The target is a Knr4/Smi1-like domain-containing protein from Pseudomonas.

Target sequence: MNFFIKIENRQNFTYPKEFINTISTTPPIDIEPWWFIVFEEGDVNSWYDTLKKLYPKRELIPFAKFNANDDIACFDGDDNSGNPKVLIIHAYASEGWEHHGSYNNFSEWLTKAIKTHQEWEEEE

Starting minibinder sequence: MSPEERAVHELRKEVSRRFQAQEDEVHREKGYELTDRMLALHEAHHRVVDPLEAAYREYNAAGNYAMALEYLGKIAALDDEHFDALLA

Here is the predicted structure of the unmutated complex.
């Protein structure tokens, strides 16, 4: 299934290798309350279009969603380094109020997502 | 974790999982296309819920678990109304 091709064809963006490795593991890592949305092609394209509509000055590449509050983890699509910054976007917030955090790259976001999952499962 | 703190934790998980299940139902029934009507419903919902979420986080961090539970209940009720409207 080539659901990543549509996003790359729209822009000169490269998914970071660690992200590809992470989503390619079988079974995928359980990071509830975070969920990877890239397994559903409709979800990725829908969230990309929604975020562009809401925040047209940004180029956001959504990859995970927090299941309780519509926080979306997005790669910064203007970062062409191959290890892009991660932005946490609170979807449907008024323009200018959507930025709820950032991480230097996917690995740093994932470390936090795993820690959040452990706290969610009460495994500290 | 105290019984009160655990009750907040468990309700938060329940509210979160209910939200996800309701969102999955909307996607199943209406697909992924975001109409102008659905966008307006989402914006209105988040305008009301976001302050309640902030209040819940402050009460929980302060150890006021009774108020944290009350605000989670308000959020859950508004989530239910929101998803009912999306499915209508």
């Amino acid at each position: 299934m080539n659901f990543f091709i549509k996003i790359e064809n729209r822009q000169n963006f490269t998914y970071p290798k660690e992200f590809i490795n992470t989503i390619s593991t079988t079974p995928p890592i359980d990071i509830e309350p975070w969920w990877f949305i890239v397994f559903e092609e409709g979800d990725v394209n829908s969230w990309y279009d929604t975020l562009k509509k809401l925040y047209p000055k940004r180029e956001l590449i959504p990859f995970a969603k927090f299941n309780a509050n519509d926080d979306i983890a997005c790669f910064d699509g203007d970062d062409n380094s191959g290890n892009p910054k991660v932005l946490i976007i609170h979807a449907y917030a008024s323009e200018g109020w959507e930025h709820h955090g950032s991480y230097n790259n996917f690995s740093e976001w994932l470390t936090k997502a795993i820690k959040t999952h452990q706290e969610w499962e009460e495994e500290e | 974790m105290s019984p009160e703190e655990r009750a907040v934790h468990e309700l938060r998980k329940e509210v979160s999982r209910r939200f996800q299940a309701q969102e999955d139902e909307v996607h199943r029934e209406k697909g992924y296309e975001l109409t102008d009507r659905m966008l307006a419903l989402h914006e209105a919902h988040h305008r009301v819920v976001d302050p309640l979420e902030a209040a819940y986080r402050e009460y929980n961090a302060a150890g006021n678990y009774a108020m944290a539970l009350e605000y989670l209940g308000k959020i859950a009720a508004l989530d239910d109304e929101h998803f009912d409207a999306l499915l209508a």

All structures here were predicted, and every binding outcome was computed from those models rather than measured.

The first step made the mutation H27K in the binder's first helix, and the variant outperformed the starting design in silico. Histidine had only grazed the target's D43, whereas lysine formed a salt bridge with it. A longer side chain with a dependable positive charge probably suited this carboxylate better. K27 was carried forward.

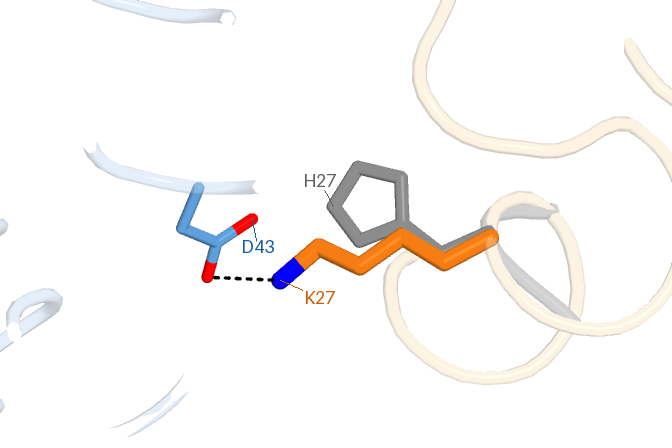
H27K beside the target's D43, with the old side chain in gray, the new one in orange and target residues in blue. Here and below, any dashes link polar atoms that lie close in one sampled model; the text goes by what most predictions agree on, which may be fewer bonds.

With K13E, also in helix 1, computed binding went down sharply from that of the best design so far. Lysine had lain against the target's W120 and hydrogen-bonded to its backbone. The variant could not be placed reliably, so its contacts are unknown. Glutamate cannot donate that hydrogen bond, and the acidic residues following W120 may also have repelled it.

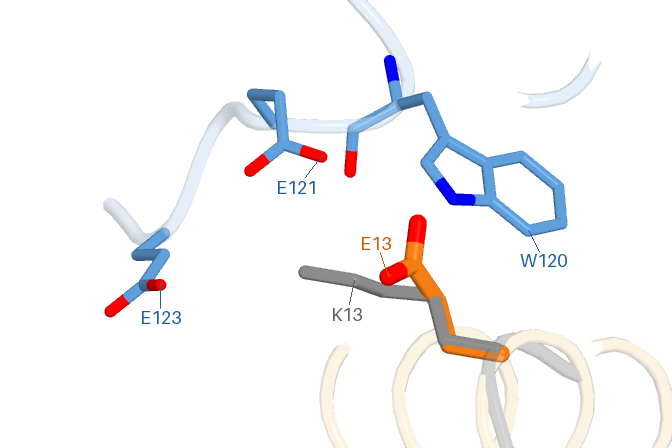
K13E laid onto the earlier design's pose, with the target's W120, E121 and E123.

Next came K27E, which finished far behind in the prediction. The salt bridge to the target's D43 gave way to two negative charges close together, and the binder's Y32 lost its contact with D43 and a hydrogen bond to the target's E40. Lysine, histidine and glutamate thus ranked in the order expected if charge governs this position. K27 stayed.

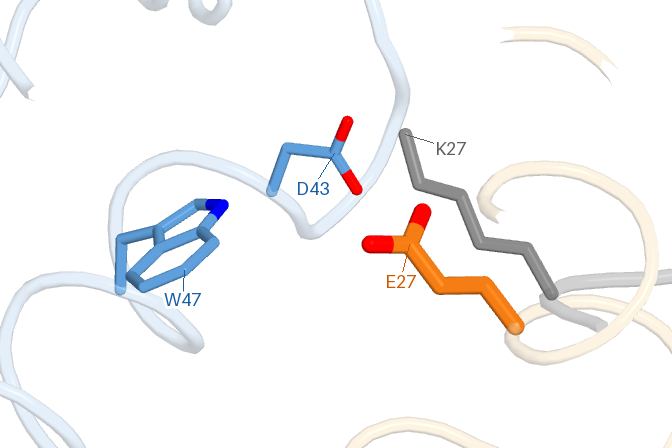
K27E with the target's D43 and W47.

The helix 1 mutation R17K underperformed the best design so far in silico. Arginine had formed salt bridges with the target's E32 and E121, while lysine scarcely reached E32. The backbone of the binder's Y32 also lost a hydrogen bond to the target's S46. Since the charge was unchanged, arginine's reach and broad guanidinium group probably made the difference.

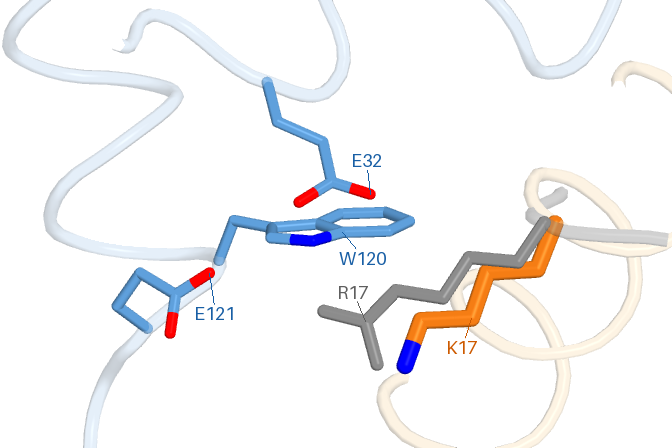
R17K among the target's E32, W120 and E121.

One step combined Q20D in helix 1 with E43K in helix 2, and computed binding went down. Glutamine had rested against the target's N67, whereas aspartate sat near the like-charged D70. Binder position 43 stayed peripheral, brushing the target's S94 instead of L54 and Y92. The binder also shifted, and its R17 lost the salt bridge to the target's E32. Repulsion is a plausible cause, but the two mutations were not separated, and neither was kept.

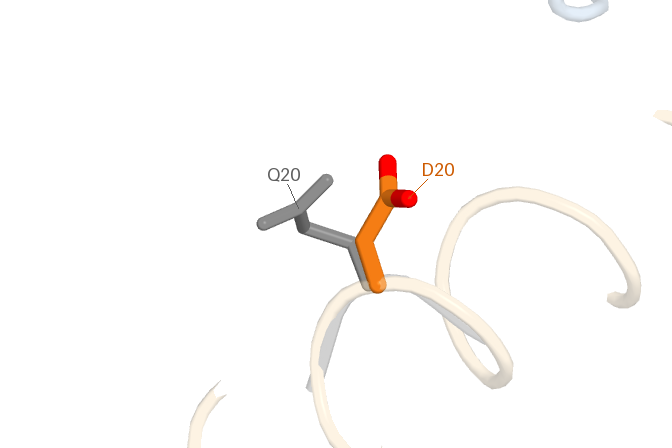
Q20D, with the old binder laid onto the new pose and no target residue near enough to draw.

R12Y, in helix 1, came out ahead in the prediction. Arginine had leaned on the target's W120, and tyrosine kept that contact while also reaching A68. An aromatic ring may fit these largely nonpolar side chains better than a flexible, charged group does. Y12 joined K27 in the best design so far.

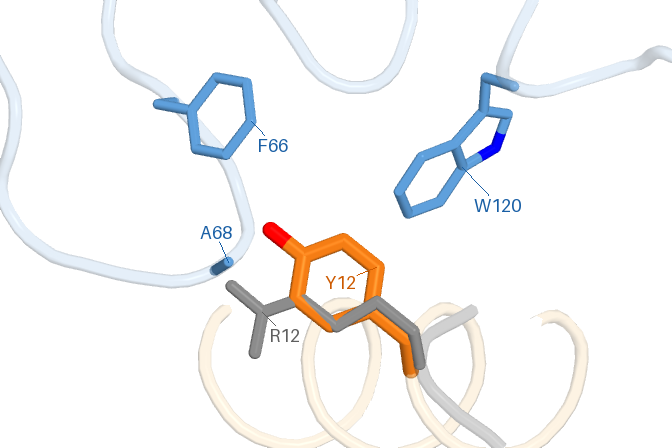
R12Y with the target's F66, A68 and W120.

Changing helix 1 with both R17H and Q20V sent computed binding far down. R17 had paired with the target's E32, and Q20 had touched the target's N67 and W35, hydrogen-bonding to the latter. No trustworthy pose emerged for the variant. Histidine is shorter than arginine and mostly neutral, and valine's side chain cannot hydrogen-bond, so either or both could have been responsible.

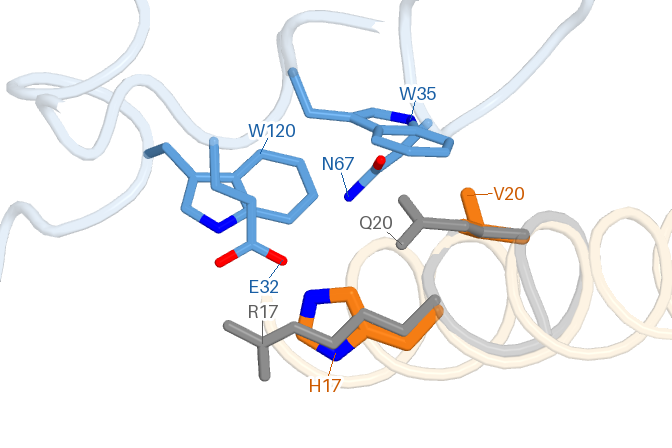
R17H and Q20V laid onto the earlier design's pose, with the target's E32, W35, N67 and W120.

The mutation S16L underperformed by a wide margin in silico. This small helix 1 residue had been tucked against the target's A68 and W120, and with leucine in its place the binder's position became uncertain. The helix may approach the target too closely here to house a larger side chain comfortably.

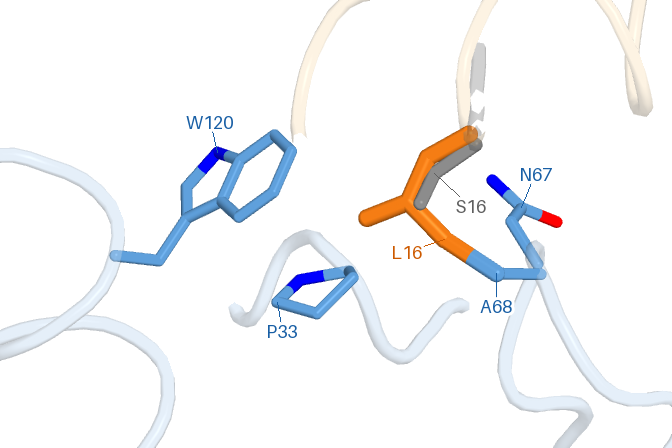
S16L with the target's P33, N67, A68 and W120.

In the loop between the binder's first two helices, Y32W fell far behind in the prediction. Tyrosine had lain across G42, D43 and S46 on a target helix. The variant gave no dependable arrangement to inspect, but the wider indole ring may have been a poor match for the surface that tyrosine covered.

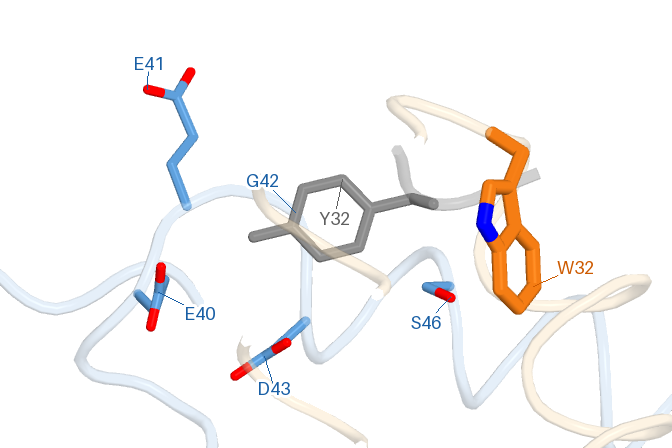
Y32W laid onto the earlier design's pose, with the target's E40, E41, G42, D43 and S46.

L34Q, in the same loop, left computed binding about level. Leucine had packed against the target's T50, while glutamine only skimmed S46, T50, K53 and Y92. Elsewhere the binder's S16 gained a hydrogen bond to the target's N67, and the binder's Y32 lost its packing against S46. Either the leucine contact mattered little or these changes offset one another. L34 was retained.

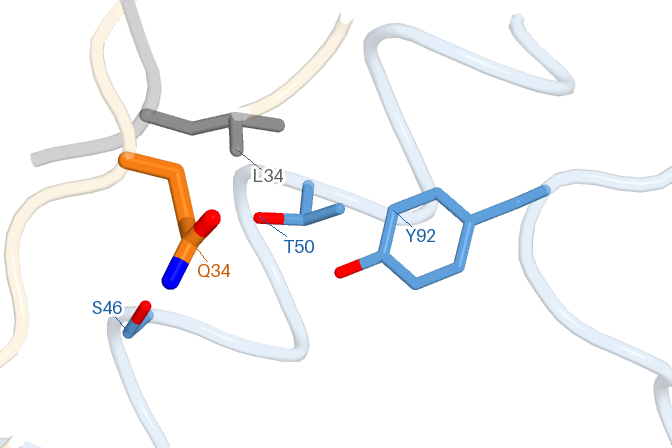
L34Q near the target's S46, T50 and Y92.

Back in helix 1, D24R outperformed the best design so far in silico. Aspartate had made only glancing contact with the target's W35. Arginine lay against that ring and formed salt bridges with the target's E40 and D43, so it probably supplied both useful surface and a complementary charge. R24 was carried forward with Y12 and K27.

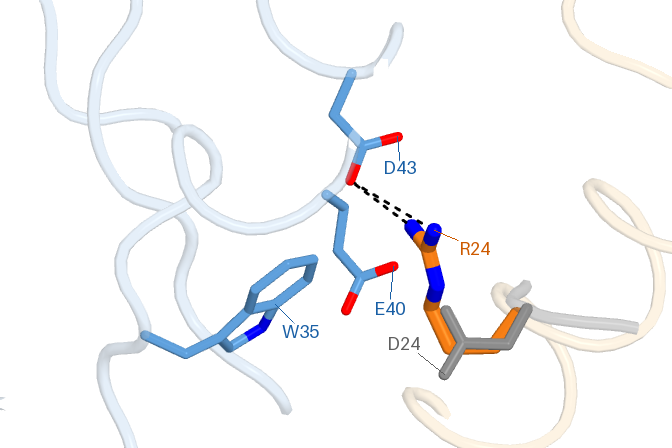
D24R with the target's W35, E40 and D43.

After K13W, computed binding dropped steeply. Tryptophan still touched the target's W120, but lysine's hydrogen bond to that residue's backbone was gone. The binder's H9, a helical turn away, also lost its hydrogen bond and packing with W120. Together with K13E, this suggests that the site needs a slender, positive hydrogen-bond donor, and K13 stayed.

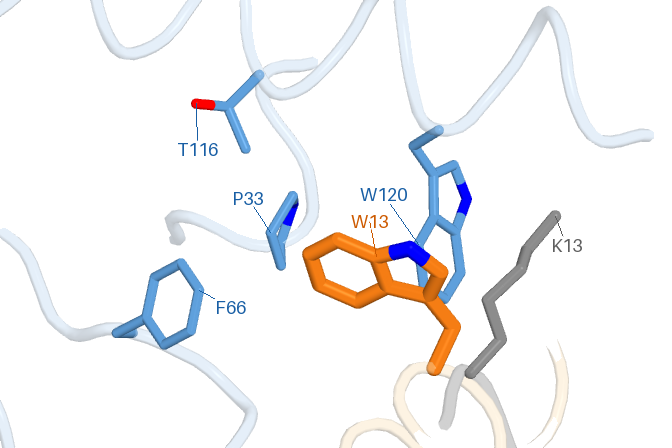
K13W with the target's P33, F66, T116 and W120.

F19T, in helix 1, came out far behind in the prediction. Phenylalanine had spanned A68, N69 and D70 in a target loop, whereas threonine merely brushed N67. The binder's Y12 and S16 picked up contacts with that loop, but these apparently could not make up for the broad surface of the ring.

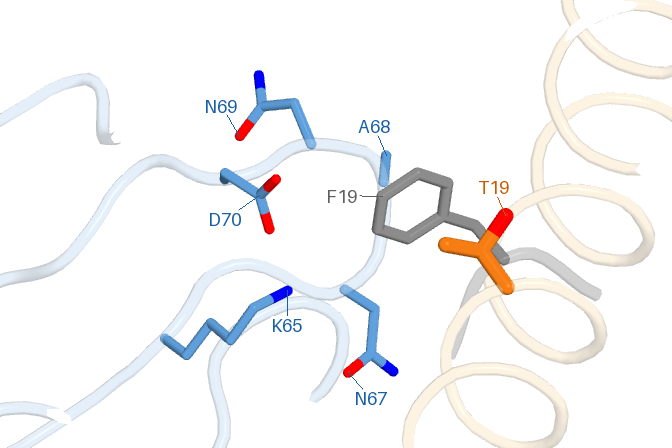
F19T with the target's K65, N67, A68, N69 and D70.

Pairing M1R with R24K gave a variant that roughly tied with the best design so far in silico. At the binder's N-terminus, methionine had touched the target's E123 and E124. Arginine kept the E124 contact, hydrogen-bonded to its backbone and formed a salt bridge with E122. At binder position 24, lysine still lay against the target's W35 but lacked the bridges to E40 and D43. A gain may have cancelled a loss, or both may have mattered little. Neither mutation was adopted.

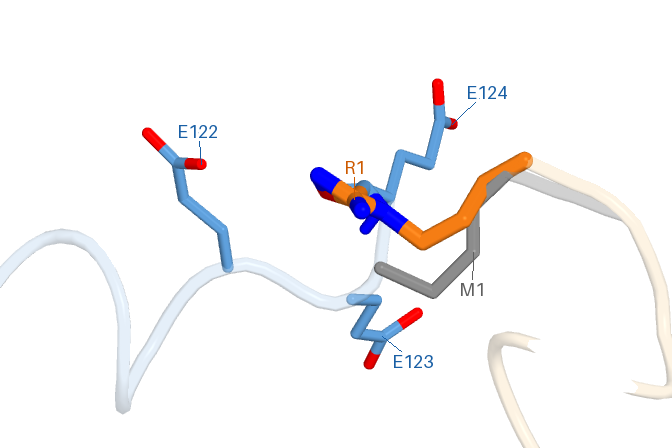
M1R beside the target's E122, E123 and E124.

With F19H, computed binding went down. Histidine held on to the target's A68 but gave up phenylalanine's packing against N69 and D70. The setback was smaller than with threonine, consistent with a smaller, more polar ring doing part of the job. F19 remained.

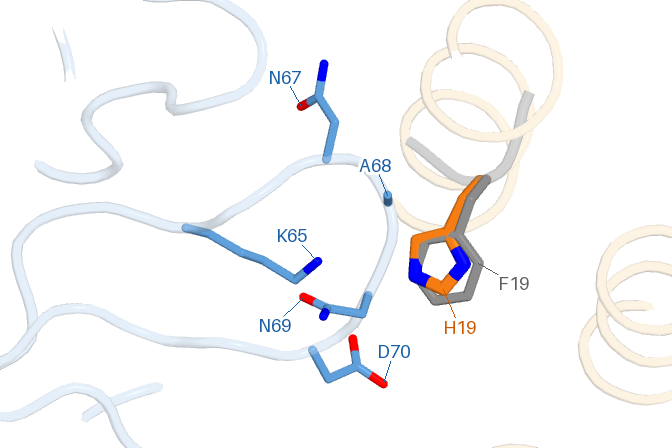
F19H with the target's K65, N67, A68, N69 and D70.

S16L was tried again, now in the design carrying R24, and it underperformed heavily in silico. This time the contacts could be read: leucine kept serine's target partners, A68 and W120, and added F66 and N67, while the binder's F19 lost the target's N69. The contacts alone do not explain so large a drop, though the extra bulk may have disturbed how the helix sat.

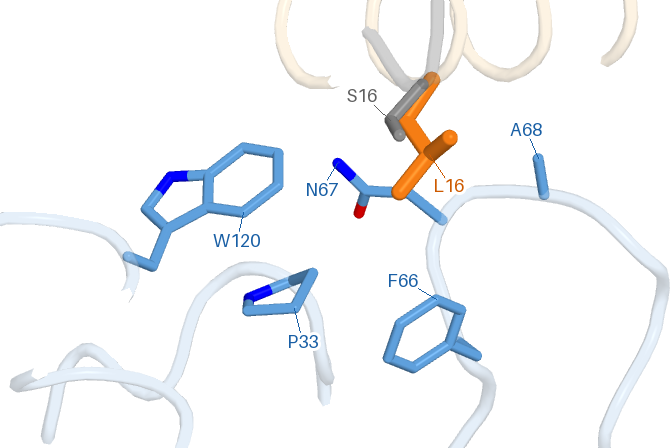
S16L with the target's P33, F66, N67, A68 and W120.

R24F together with E53W came out ahead in the prediction. Phenylalanine preserved the contact with the target's W35 while giving up the salt bridges to E40 and D43. In helix 2, glutamate had hardly reached the target's N69, and tryptophan now rested on A68. The binder's R6 and H9 also gained polar contacts with the target's E122. Added nonpolar packing may have outweighed the lost charge pairs, but neither mutation can be credited alone. Both were kept.

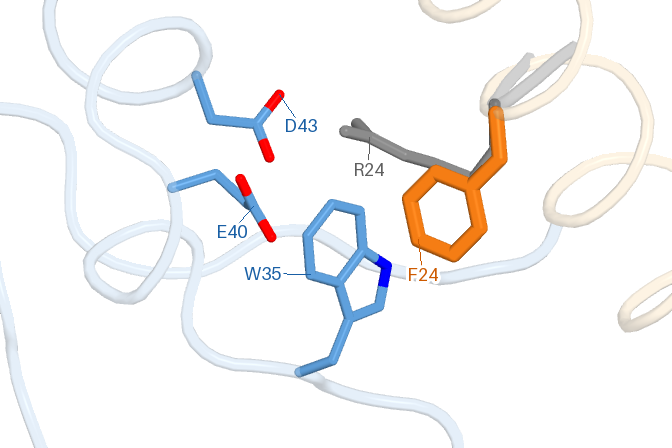
R24F with the target's W35, E40 and D43.

The combination of Y12L and K27A lowered computed binding greatly. The binder's Y12 had rested on the target's W120, and its K27 had paired with the target's D43. The variant had no reliable placement, leaving it unclear whether losing the ring, the charge or both caused the drop. Neither mutation was kept.

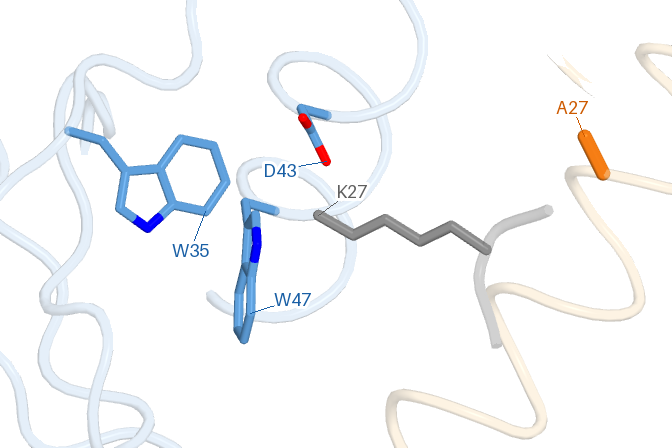
K27A laid onto the earlier design's pose, with the target's W35, D43 and W47.

The best design overall differed from the start by R12Y, D24F, H27K and E53W. It far outperformed the starting design in silico, and its interface was predicted with confidence.

Final sequence: MSPEERAVHELYKEVSRRFQAQEFEVKREKGYELTDRMLALHEAHHRVVDPLWAAYREYNAAGNYAMALEYLGKIAALDDEHFDALLA

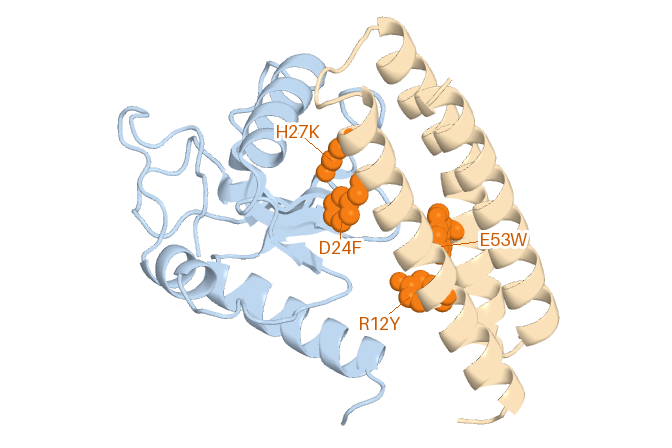
The whole final complex, with the target in pale blue, the binder in pale orange and the side chains that differ from the start as orange spheres.

For this target, the predictions favor a binder whose first helix combines aromatic packing with well-placed positive charges. Around the target's W120 and its loop from N67 to D70, they prefer tyrosine at binder position 12, a small serine at 16 and phenylalanine at 19, with the binder's H9 and K13 hydrogen-bonding to the W120 backbone. They also favor arginine at 17 for the target's E32 and lysine at 27 for its D43. Binder position 24 appears to need a side chain large enough to lie against the target's W35, and phenylalanine did best there in company with tryptophan at 53. In the binder's loop, tyrosine at 32 is preferred for covering the target helix, while position 34 tolerated glutamine.

The predictions disfavor acidic residues facing the target's acidic patches, extra bulk at binder positions 13, 16 and 32, and smaller polar side chains at 19. Q20 is also best left in place, although it was only ever changed alongside another residue.